# Shaping an antibody interface against an RNase III domain-containing protein

An arginine on a helix near the target's C-terminus was the hub of this site. In the starting model, it met two aspartates, a tyrosine and a stretch of backbone from the binder, an antibody Fv. The target was an RNase III domain-containing protein from Talaromyces stipitatus. All structures and binding effects described here were computed, not measured.

Target sequence: MDCNSVEGIIGYTFNDRELLAKALHQTQNKRLALLGDKVVALVLIDSWYQTGTSCSAGSSLLQHSASNEAMAHQEDKTHLKDTVCLNSHQAQSIHGLATNFEAVVGAVWIDCGKDLQTLEKVIRQLYTY

Starting Fv: VH: EVQLVESGGGLVQPGGSLRLSCAASGFNFGYFAMHWVRQAPGKGLEWVASIDLRDGSTSYADSVKGRFTISADTSKNTAYLQMNSLRAEDTAVYYCARLAFLGFDYAYDYWGQGTLVTVSS VL: DIQMTQSPSSLSASVGDRVTITCRASQSIGNDLAWYQQKPGKAPKLLIYSASYLHSGVPSRFSGSRSGTDFTLTISSLQPEDFATYYCQQNDRYNPLRATFGQGTKVEIK

Folding the sequences together gives this model.
């Protein structure tokens, strides 16, 4: 895996790299972010449905997803600077990724053809790096 | 109600073979990854093998690679662990566990009761 | 491979004590850590996932936190039913089929 590439960090290679560029461009990415916000909820609820657990368990996961997204937006990326090779271009890309979490999810959703398993893996990478 | 039930444990001589089963109910079995985790007497937990039922991919711990084979039959909602060339150090309680996507990450949210495998002459 | 080092290996405490268990990752894993409780003769039970989120049905006296590669499980007021062994665990970043457990921490009544 490439040590600081955005695609390497999220574990997904885009077919249309212009979608990734748009997702990382804050003035152009609002529609992707709106889509991605709903994709995150869908991935969590679809996964929950498969578990066979109660509706209250599913509702709790949705409540936790709002808190988890807020933490991902606000998380200090100091640990990435300490654990990965950075140059000025890589640092800008990593900062853009953290700031534009939902827009990146929206872009992957379109680019991968709406594959929930792909989105599950990408969401994990985005949130837990 | 989600349940995982292991069976097939027992006493076996070194070099022998044994097949464990993990019967699942109460959820969409083919959606998940199923893992085998073992615990030797008085020791900690050790991951052994896993299978992702969505794409059929598998992974094995180095300590069992080449000797153990994980498989599943989705029509029976059952995962299996075929254990060959058994050694004394394979003596353990073997658990099956479901890996679930929770809070943007994976964790083992349900475990079976375990089945004891004893490898002794 | 990533190593997960738990400390202490065992501790003795009284009911009502605040108990802290630490798990250290050998490299950065973000928030990719879960905590499990195992009572003698029983299967492990999930307590905490994603470093800090309580699993459904887990008492609020349990909490988890992260500082860099150090993760902490805290029991704010130890109860008699909390005597158990506790394990941390993570899945590999790019292959979640691979898992690593810490060595475990046994909590005993003083």
């Amino acid at each position: 895996m490439d040590c600081n590439s955005v695609e390497g960090i999220i574990g997904y290679t885009f077919n249309d790299r212009e979608l990734l560029a748009k997702a990382l461009h804050q003035t152009q990415n609002k529609r992707l972010a709106l889509l991605g916000d709903k994709v995150v909820a869908l991935v969590l609820i679809d996964s929950w449905y498969q578990t066979g657990t109660s509706c209250s368990a599913g509702s709790s996961l949705l409540q936790h997803s709002a808190s988890n997204e807020a933490m991902a937006h606000q998380e200090d990326k100091t640990h990435l600077k300490d654990t990965v090779c950075l140059n000025s271009h890589q640092a800008q890309s990593i900062h853009g990724l953290a700031t534009n979490f939902e827009a990146v999810v929206g872009a992957v959703w379109i680019d991968c053809g709406k594959d929930l398993q792909t989105l599950e893996k990408v969401i994990r990478q985005l949130y837990t790096y | 109600e989600v349940q995982l039930v292991e069976s097939g444990g027992g006493l076996v001589q070194p070099g022998g073979s044994l097949r464990l089963s993990c019967a699942a109910s109460g959820f969409n079995f083919g959606y998940f990854a199923m893992h085998w985790v073992r615990q030797a007497p008085g020791k900690g937990l050790e991951w052994v093998a896993s299978i992702d039922l969505r794409d059929g991919s598998t992974s094995y711990a180095d300590s069992v690679k080449g000797r153990f084979t994980i498989s599943a039959d989705t029509s029976k909602n059952t995962a299996y662990l075929q254990m060959n060339s058994l050694r004394a150090e394979d003596t353990a309680v073997y658990y099956c566990a479901r890996l679930a996507f929770l809070g943007f990450d994976y964790a083992y949210d349900y475990w079976g009761q375990g089945t004891l495998v004893t490898v002794s002459s | 491979d990533i190593q997960m080092t738990q400390s202490p290996s065992s501790l003795s405490a009284s009911v009502g004590d605040r108990v802290t268990i630490t798990c250290r990752a050998s490299q950065s894993i973000g928030n990719d850590l879960a905590w499990y409780q195992q009572k003698p003769g029983k299967a492990p039970k999930l307590l905490i996932y994603s470093a800090s989120y309580l699993h459904s049905g887990v008492p609020s006296r349990f909490s988890g936190s992260r500082s860099g590669t150090d993760f902490t499980l805290t029991i704010s007021s130890l109860q008699p039913e909390d005597f158990a062994t506790y394990y941390c665990q993570q899945n590999d970043r790019y292959n979640p089929l691979r898992a690593t457990f810490g060595q475990g921490t046994k909590v005993e009544i003083k």

Residues are numbered sequentially along each chain, which makes that arginine target Arg124. Each mutant was built on, and compared with, the baseline, meaning the best design up to that point.

## Mutant 1

The swaps were heavy-chain Asp105 to Val and light-chain Asp32 to Asn. Both aspartates had formed salt bridges with target Arg124, and Asp105 had also rested against target Thr128.

The calculation favored this mutant, which became the baseline. Both salt bridges were gone, but Val105 now lay against target Tyr127 and Asn32 against target Thr128. Heavy-chain Phe104 reached target Phe101, light-chain Tyr49 met target Leu61, and light-chain Ser50 hydrogen-bonded to target Tyr127. The added nonpolar packing may have outweighed the salt bridges, whose charges are costly to remove from water, although neither swap could be credited alone.

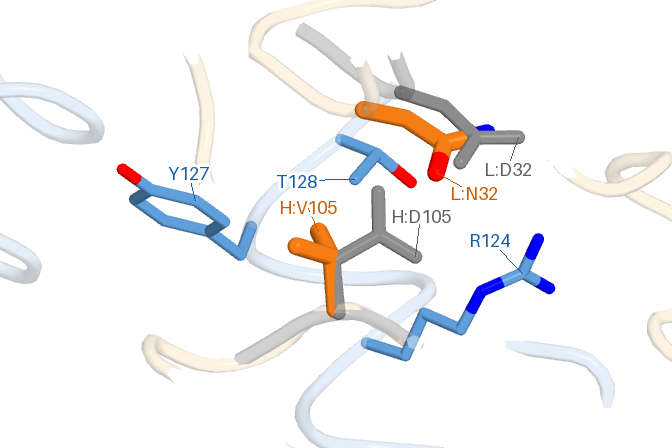
Heavy-chain Asp105 to Val and light-chain Asp32 to Asn are shown with old side chains in gray, new ones in orange, and target Arg124, Tyr127 and Thr128 in blue. Each close-up shows one of several predicted models, with close polar atoms joined by dashes; some don't hold up in repeat predictions, and the text doesn't count them.

## Mutant 2

Light-chain Asn32 to Tyr was paired with light-chain Ser50 to Ala. The asparagine had touched target Thr128, and the serine had hydrogen-bonded to target Tyr127.

This pair was strongly disfavored. Tyr32 lay along target Arg124 and bonded to its backbone, but Ala50, lacking a hydroxyl, only grazed Tyr127. Light-chain Tyr53 lost contact with target Met71, and light-chain Arg93 lost a hydrogen bond to target Gln125. Either the bulky ring or the missing hydroxyl could have unsettled the light chain's fit.

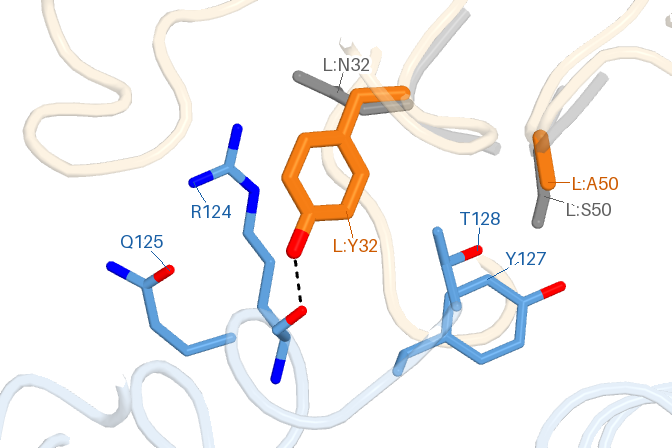
Light-chain Asn32 to Tyr and Ser50 to Ala appear beside target Arg124, Gln125, Tyr127 and Thr128.

## Mutant 3

Both swaps lay in CDR-H3: heavy-chain Ala107 to Ser and Tyr108 to Phe. Neither original residue had kept a steady contact with the target.

The mutant was favored by the calculation, and both swaps joined the baseline. The new residues made no steady contact either, so the contacts did not explain the gain. An indirect effect on the loop's shape was one possibility.

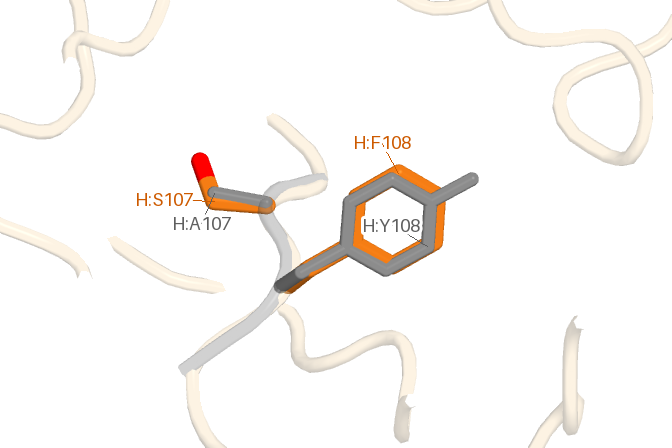
Heavy-chain Ala107 to Ser and Tyr108 to Phe are shown, with no target residue near enough to draw.

## Mutant 4

Heavy-chain Phe101 to Tyr accompanied light-chain Asn32 to Phe. The phenylalanine had nestled among target Val43, Leu44, Glu120 and Ile123, while the asparagine had only brushed target Arg124 and Thr128.

The calculation disfavored the mutant by a wide margin. Tyr101 hydrogen-bonded to the backbone of target Glu120 and touched Ser47, but left Val43 and Ile123. Phe32 pressed against target Arg124 and Thr128, and heavy-chain Val105 lost target Tyr127. A hydroxyl probably suited the largely nonpolar pocket poorly, though the new light-chain ring may have shared the blame.

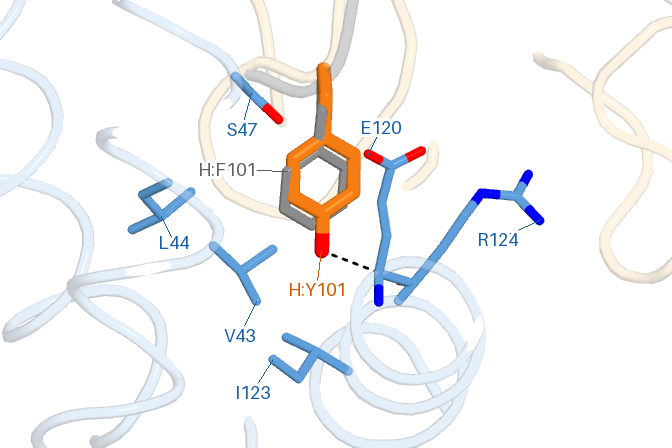
Heavy-chain Phe101 to Tyr is shown among target Val43, Leu44, Ser47, Glu120 and Ile123.

## Mutant 5

This mutant combined heavy-chain Phe32 to Trp with light-chain Asn31 to Glu. In CDR-H1, Phe32 had leaned on target Gln50 and Thr51. In CDR-L1, Asn31 had touched and hydrogen-bonded to target Tyr127.

The combination was disfavored. Trp32 kept the same partners, but heavy-chain Phe27 lost target Thr51 and heavy-chain Asn28 lost its hydrogen bonds to target Gln50, suggesting that the larger ring displaced the loop. Glu31 still touched Tyr127 without bonding to it. A new salt bridge between heavy-chain Asp55 and target Lys121 evidently did not compensate.

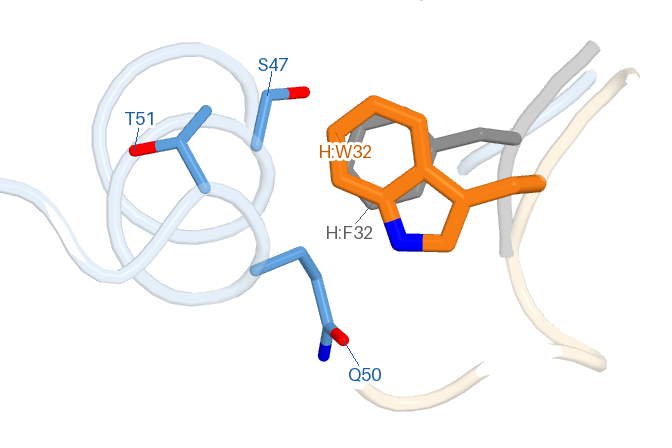
Heavy-chain Phe32 to Trp appears beside target Ser47, Gln50 and Thr51.

## Mutant 6

The swaps were heavy-chain Phe32 to Ser and light-chain Tyr94 to Ile. The first ring had contacted target Gln50 and Thr51, and the second had skimmed target Gly8 and Gln125.

The calculation was essentially indifferent, and the baseline stood. Ser32 made no lasting contact, Ile94 grazed target Gln125, and light-chain Arg93 gained packing against target Thr128. Neither aromatic ring appeared essential.

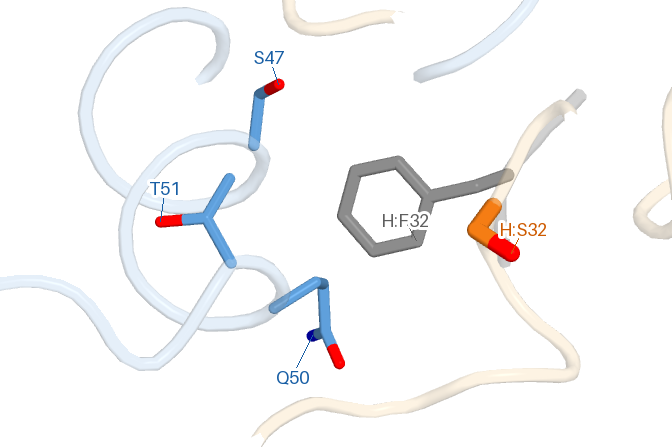
Heavy-chain Phe32 to Ser appears beside target Ser47, Gln50 and Thr51.

## Mutant 7

Heavy-chain Val105 to Lys came with light-chain Pro96 to Met. The valine had rested on target Tyr127, and the proline had lightly touched target Arg124.

This mutant was heavily disfavored. The Fv shifted on the target, with Lys105 bonding to the Tyr127 backbone and Met96 making no steady contact. Heavy-chain Phe101 lost target Leu44 and Glu120, and heavy-chain Arg54 came near the like charge of target Arg124. An added positive charge near that arginine, or the loss of proline's rigidity in CDR-L3, could have driven the shift.

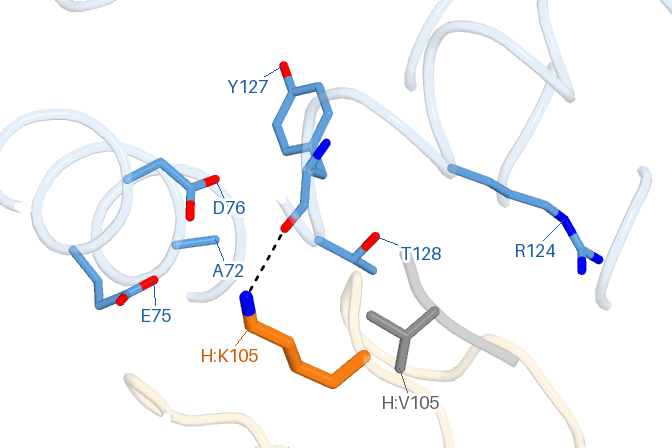
Heavy-chain Val105 to Lys is shown with target Glu75, Asp76, Arg124, Tyr127 and Thr128.

## Mutant 8

Heavy-chain Arg54 to Thr was combined with light-chain Asn32 to Gln. From CDR-H2, Arg54 had lain against target Gln117 and formed a salt bridge with target Glu120. Asn32 had brushed target Arg124 and Thr128.

The calculation strongly disfavored the pair and gave no reliable arrangement of the complex, so new contacts could not be read. Losing the salt bridge was a plausible cause, though the longer glutamine might also have mattered.

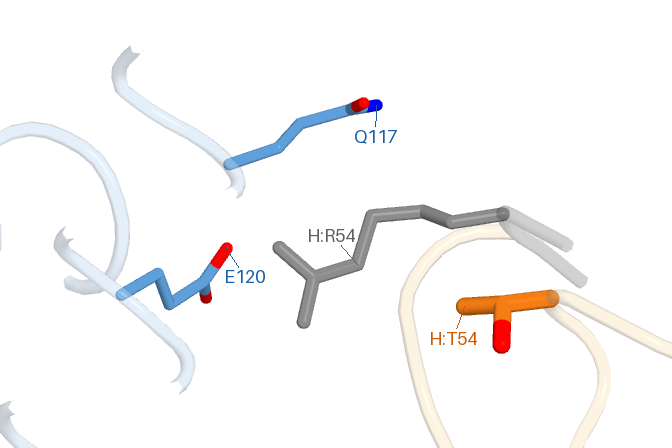
Heavy-chain Arg54 to Thr is shown with target Gln117 and Glu120.

## Mutant 9

Heavy-chain Phe101 to Tyr returned, now with light-chain Tyr49 to His. Phe101 had contacted target Val43, Leu44, Glu120 and Ile123, and the framework residue Tyr49 had covered target Leu61.

The result was disfavored by the calculation. Tyr101 again bonded to the Glu120 backbone, this time leaving Leu44 and Ile123, and His49 scarcely reached Leu61. Heavy-chain Phe27 and Asn28 also lost contacts, despite new hydrogen bonds elsewhere. Both Tyr101 mutants had thus traded nonpolar packing for a hydrogen bond, which suggested a preference for phenylalanine, although neither isolated the swap.

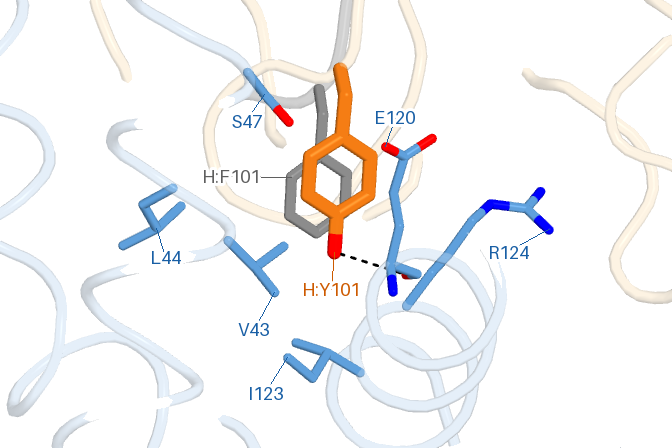
Heavy-chain Phe101 to Tyr is drawn with target Val43, Leu44, Ser47, Glu120 and Ile123.

## Mutant 10

Two light-chain swaps were made, Asn32 to Asp and Tyr94 to Arg. Both old residues had made only glancing contacts, Asn32 with target Arg124 and Thr128, and Tyr94 with target Gly8 and Gln125.

The mutant was neither clearly favored nor disfavored, and was not carried forward. Asp32 restored a salt bridge to Arg124, Arg94 bonded to the Gly8 backbone, and the backbone of heavy-chain Gly103 bonded to target Asn68. These polar contacts may have only repaid the cost of displacing water. The result also hinted that Val105 had mattered more than Asn32 in mutant 1.

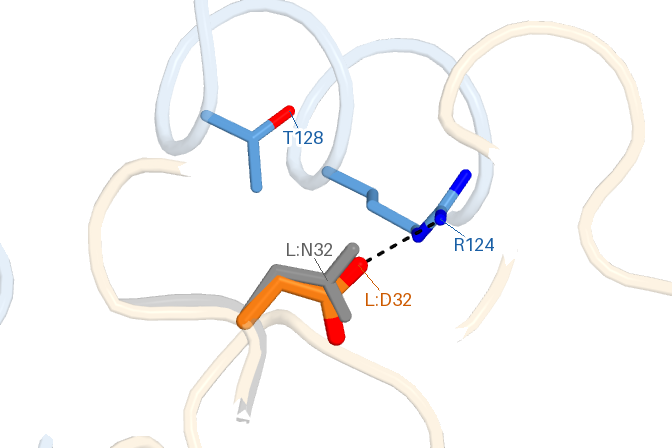
Light-chain Asn32 to Asp appears beside target Arg124 and Thr128.

## Mutant 11

The heavy chain received Phe32 to Thr and Phe104 to His. Phe32 had touched target Gln50 and Thr51. Phe104, in CDR-H3, had been surrounded by target Val40, Leu44, Ser65, Asn68, Glu69, Phe101, Ile123 and Tyr127.

The calculation sharply disfavored this mutant. The Fv moved, Thr32 held no steady contact, and His104 touched only target Ile123, Arg124 and Tyr127. Since a small polar residue had been tolerated at heavy-chain position 32 in mutant 6, histidine was the likelier cause, being smaller and more polar than the ring that had filled this pocket.

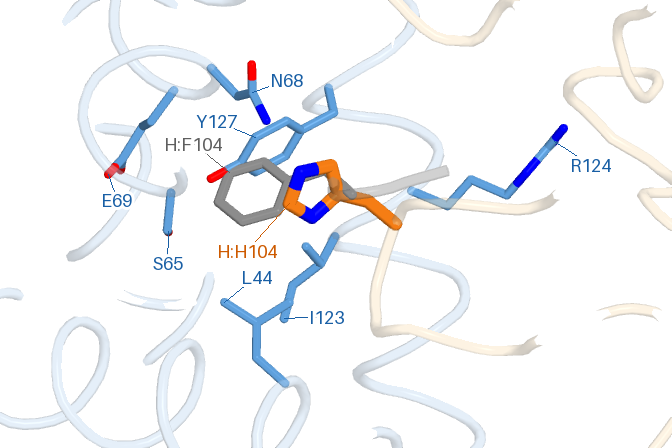
Heavy-chain Phe104 to His is shown among target Leu44, Asn68, Ile123, Arg124 and Tyr127.

## Mutant 12

The swaps were heavy-chain Arg54 to Tyr and Tyr106 to Asp. Both old residues had engaged target Glu120, the arginine by a salt bridge and the tyrosine by a hydrogen bond and packing. They had also touched target Gln117 and Arg124, respectively.

The pair was strongly disfavored, and the Fv could not be placed with confidence. Removing two partners of Glu120 while putting a negative charge near it probably spoiled the electrostatic match.

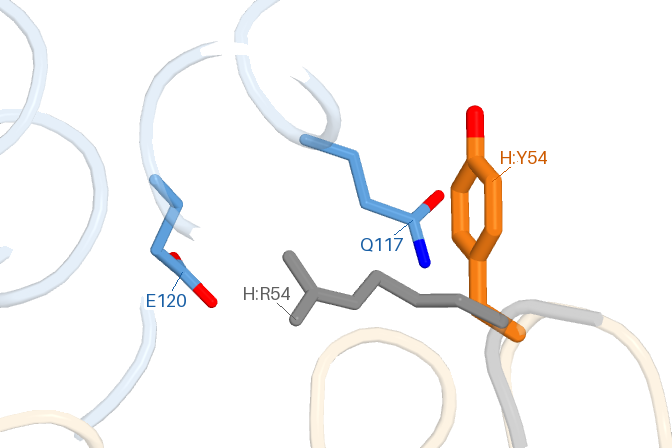
Heavy-chain Arg54 to Tyr is laid onto the baseline's pose beside target Gln117 and Glu120.

## Mutant 13

Heavy-chain Arg54 to Glu was paired with light-chain Tyr49 to Lys. The arginine had engaged target Gln117 and Glu120, and the tyrosine had rested on target Leu61.

By a large margin, the calculation disfavored the mutant, and no dependable model of the complex emerged. Glutamate would be expected to repel Glu120, while lysine would offer Leu61 a poorer nonpolar surface. All three replacements of Arg54 had fared badly, though each came with a second swap.

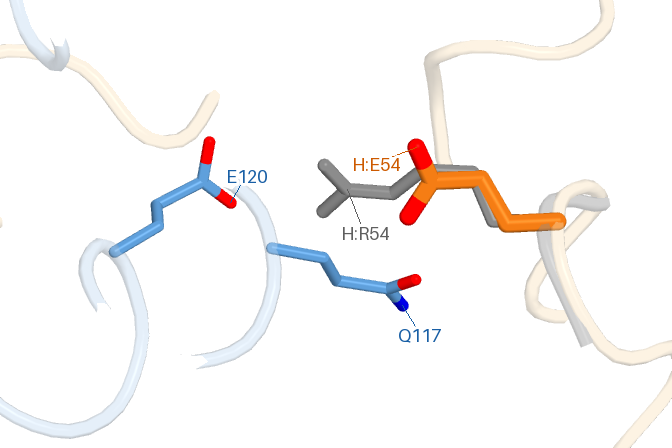
Heavy-chain Arg54 to Glu is laid onto the baseline's pose beside target Gln117 and Glu120.

## Mutant 14

Heavy-chain Arg98 to Met accompanied light-chain Tyr94 to Glu. At the base of CDR-H3, Arg98 had touched target Thr51 and hydrogen-bonded to its backbone. Tyr94 had skimmed target Gly8 and Gln125.

This mutant was heavily disfavored, and its position on the target was uncertain. Light-chain position 94 had accepted isoleucine and arginine, so suspicion fell on methionine, whose side chain cannot donate that hydrogen bond. An effect of the new negative charge could not be excluded.

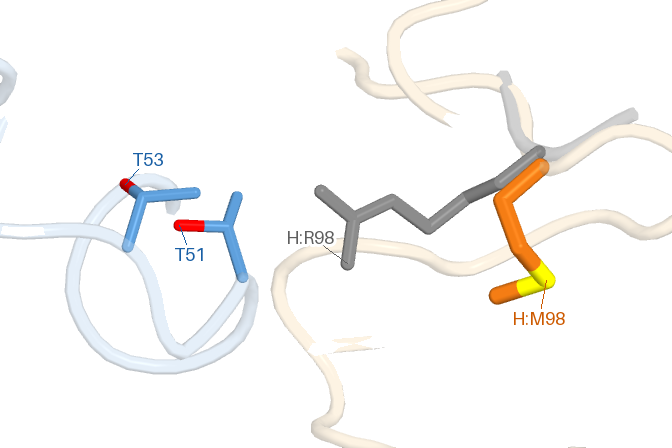
Heavy-chain Arg98 to Met is laid onto the baseline's pose beside target Thr51 and Thr53.

## Mutant 15

Neighboring CDR-L3 residues were changed, light-chain Arg93 to Tyr and Tyr94 to Pro. Arg93 had hydrogen-bonded to target Ile9, Arg124, Gln125 and Thr128 through its side chain or backbone, and had lain against Gln125 and Tyr129. Tyr94 had grazed target Gly8 and Gln125.

The calculation disfavored the pair. Tyr93 kept the bond to the Ile9 backbone and contacted Gln125, Thr128 and Tyr129, while the Pro94 backbone bonded to Arg124. The hydrogen bonds to Gln125 and Thr128 were gone, however. This thinner network, or proline's constraint on the loop, may have accounted for the loss.

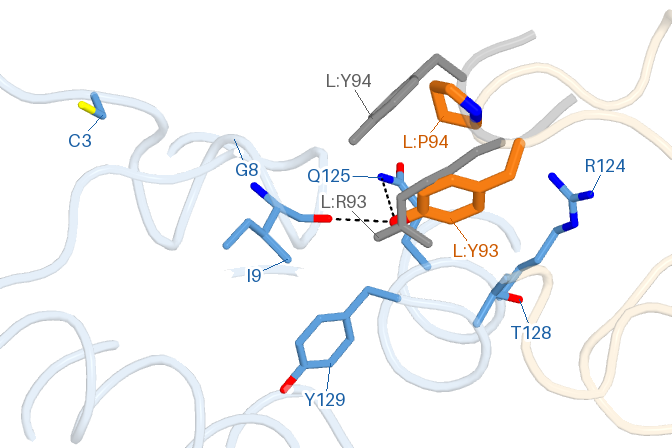
Light-chain Arg93 to Tyr and Tyr94 to Pro are shown with target Gly8, Ile9, Arg124, Gln125, Thr128 and Tyr129.

## The resulting design and what the target wanted

The best design was mutant 3, carrying heavy-chain Asp105 to Val, Ala107 to Ser and Tyr108 to Phe, together with light-chain Asp32 to Asn. The calculation strongly favored it over the start, and its interface was predicted with confidence.

Final Fv: VH: EVQLVESGGGLVQPGGSLRLSCAASGFNFGYFAMHWVRQAPGKGLEWVASIDLRDGSTSYADSVKGRFTISADTSKNTAYLQMNSLRAEDTAVYYCARLAFLGFVYSFDYWGQGTLVTVSS VL: DIQMTQSPSSLSASVGDRVTITCRASQSIGNNLAWYQQKPGKAPKLLIYSASYLHSGVPSRFSGSRSGTDFTLTISSLQPEDFATYYCQQNDRYNPLRATFGQGTKVEIK

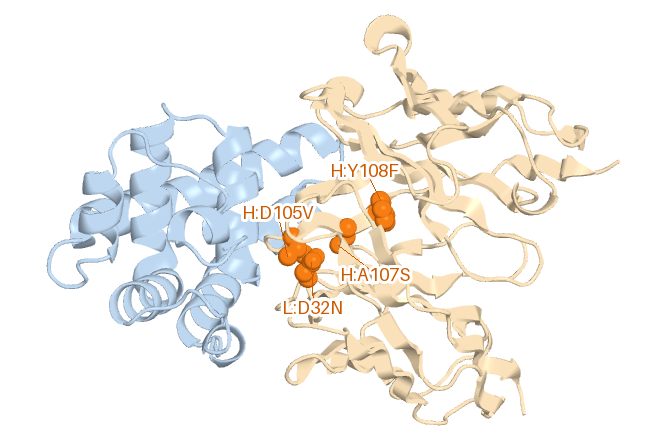
The final complex is shown with the target in pale blue, the binder in pale orange, and side chains that differ from the start as orange spheres.

Because the swaps came in pairs, the lessons for single positions remained inferences. The predictions favored a nonpolar CDR-H3 core, with phenylalanines at heavy-chain positions 101 and 104 against target Leu44 and Ile123, and valine at 105 against target Tyr127. Heavy-chain Ser107 and Phe108 were favored together without steady target contact.

Around this core, the predictions favored keeping specific polar partners: heavy-chain Arg54 and Tyr106 for target Glu120, heavy-chain Arg98 for the backbone of target Thr51, and light-chain Arg93 for the target's C-terminal residues. Target Arg124 did not appear to need a salt bridge, and was held instead by heavy-chain Tyr106 and the CDR-L3 backbone.

Heavy-chain position 32 tolerated serine, and light-chain position 94 tolerated isoleucine or arginine. The predictions argued against polar rings in the two phenylalanine pockets, charge at heavy-chain position 105, tryptophan at heavy-chain position 32, residues larger than asparagine or aspartate at light-chain position 32, and giving up the packing of light-chain Tyr49 against target Leu61.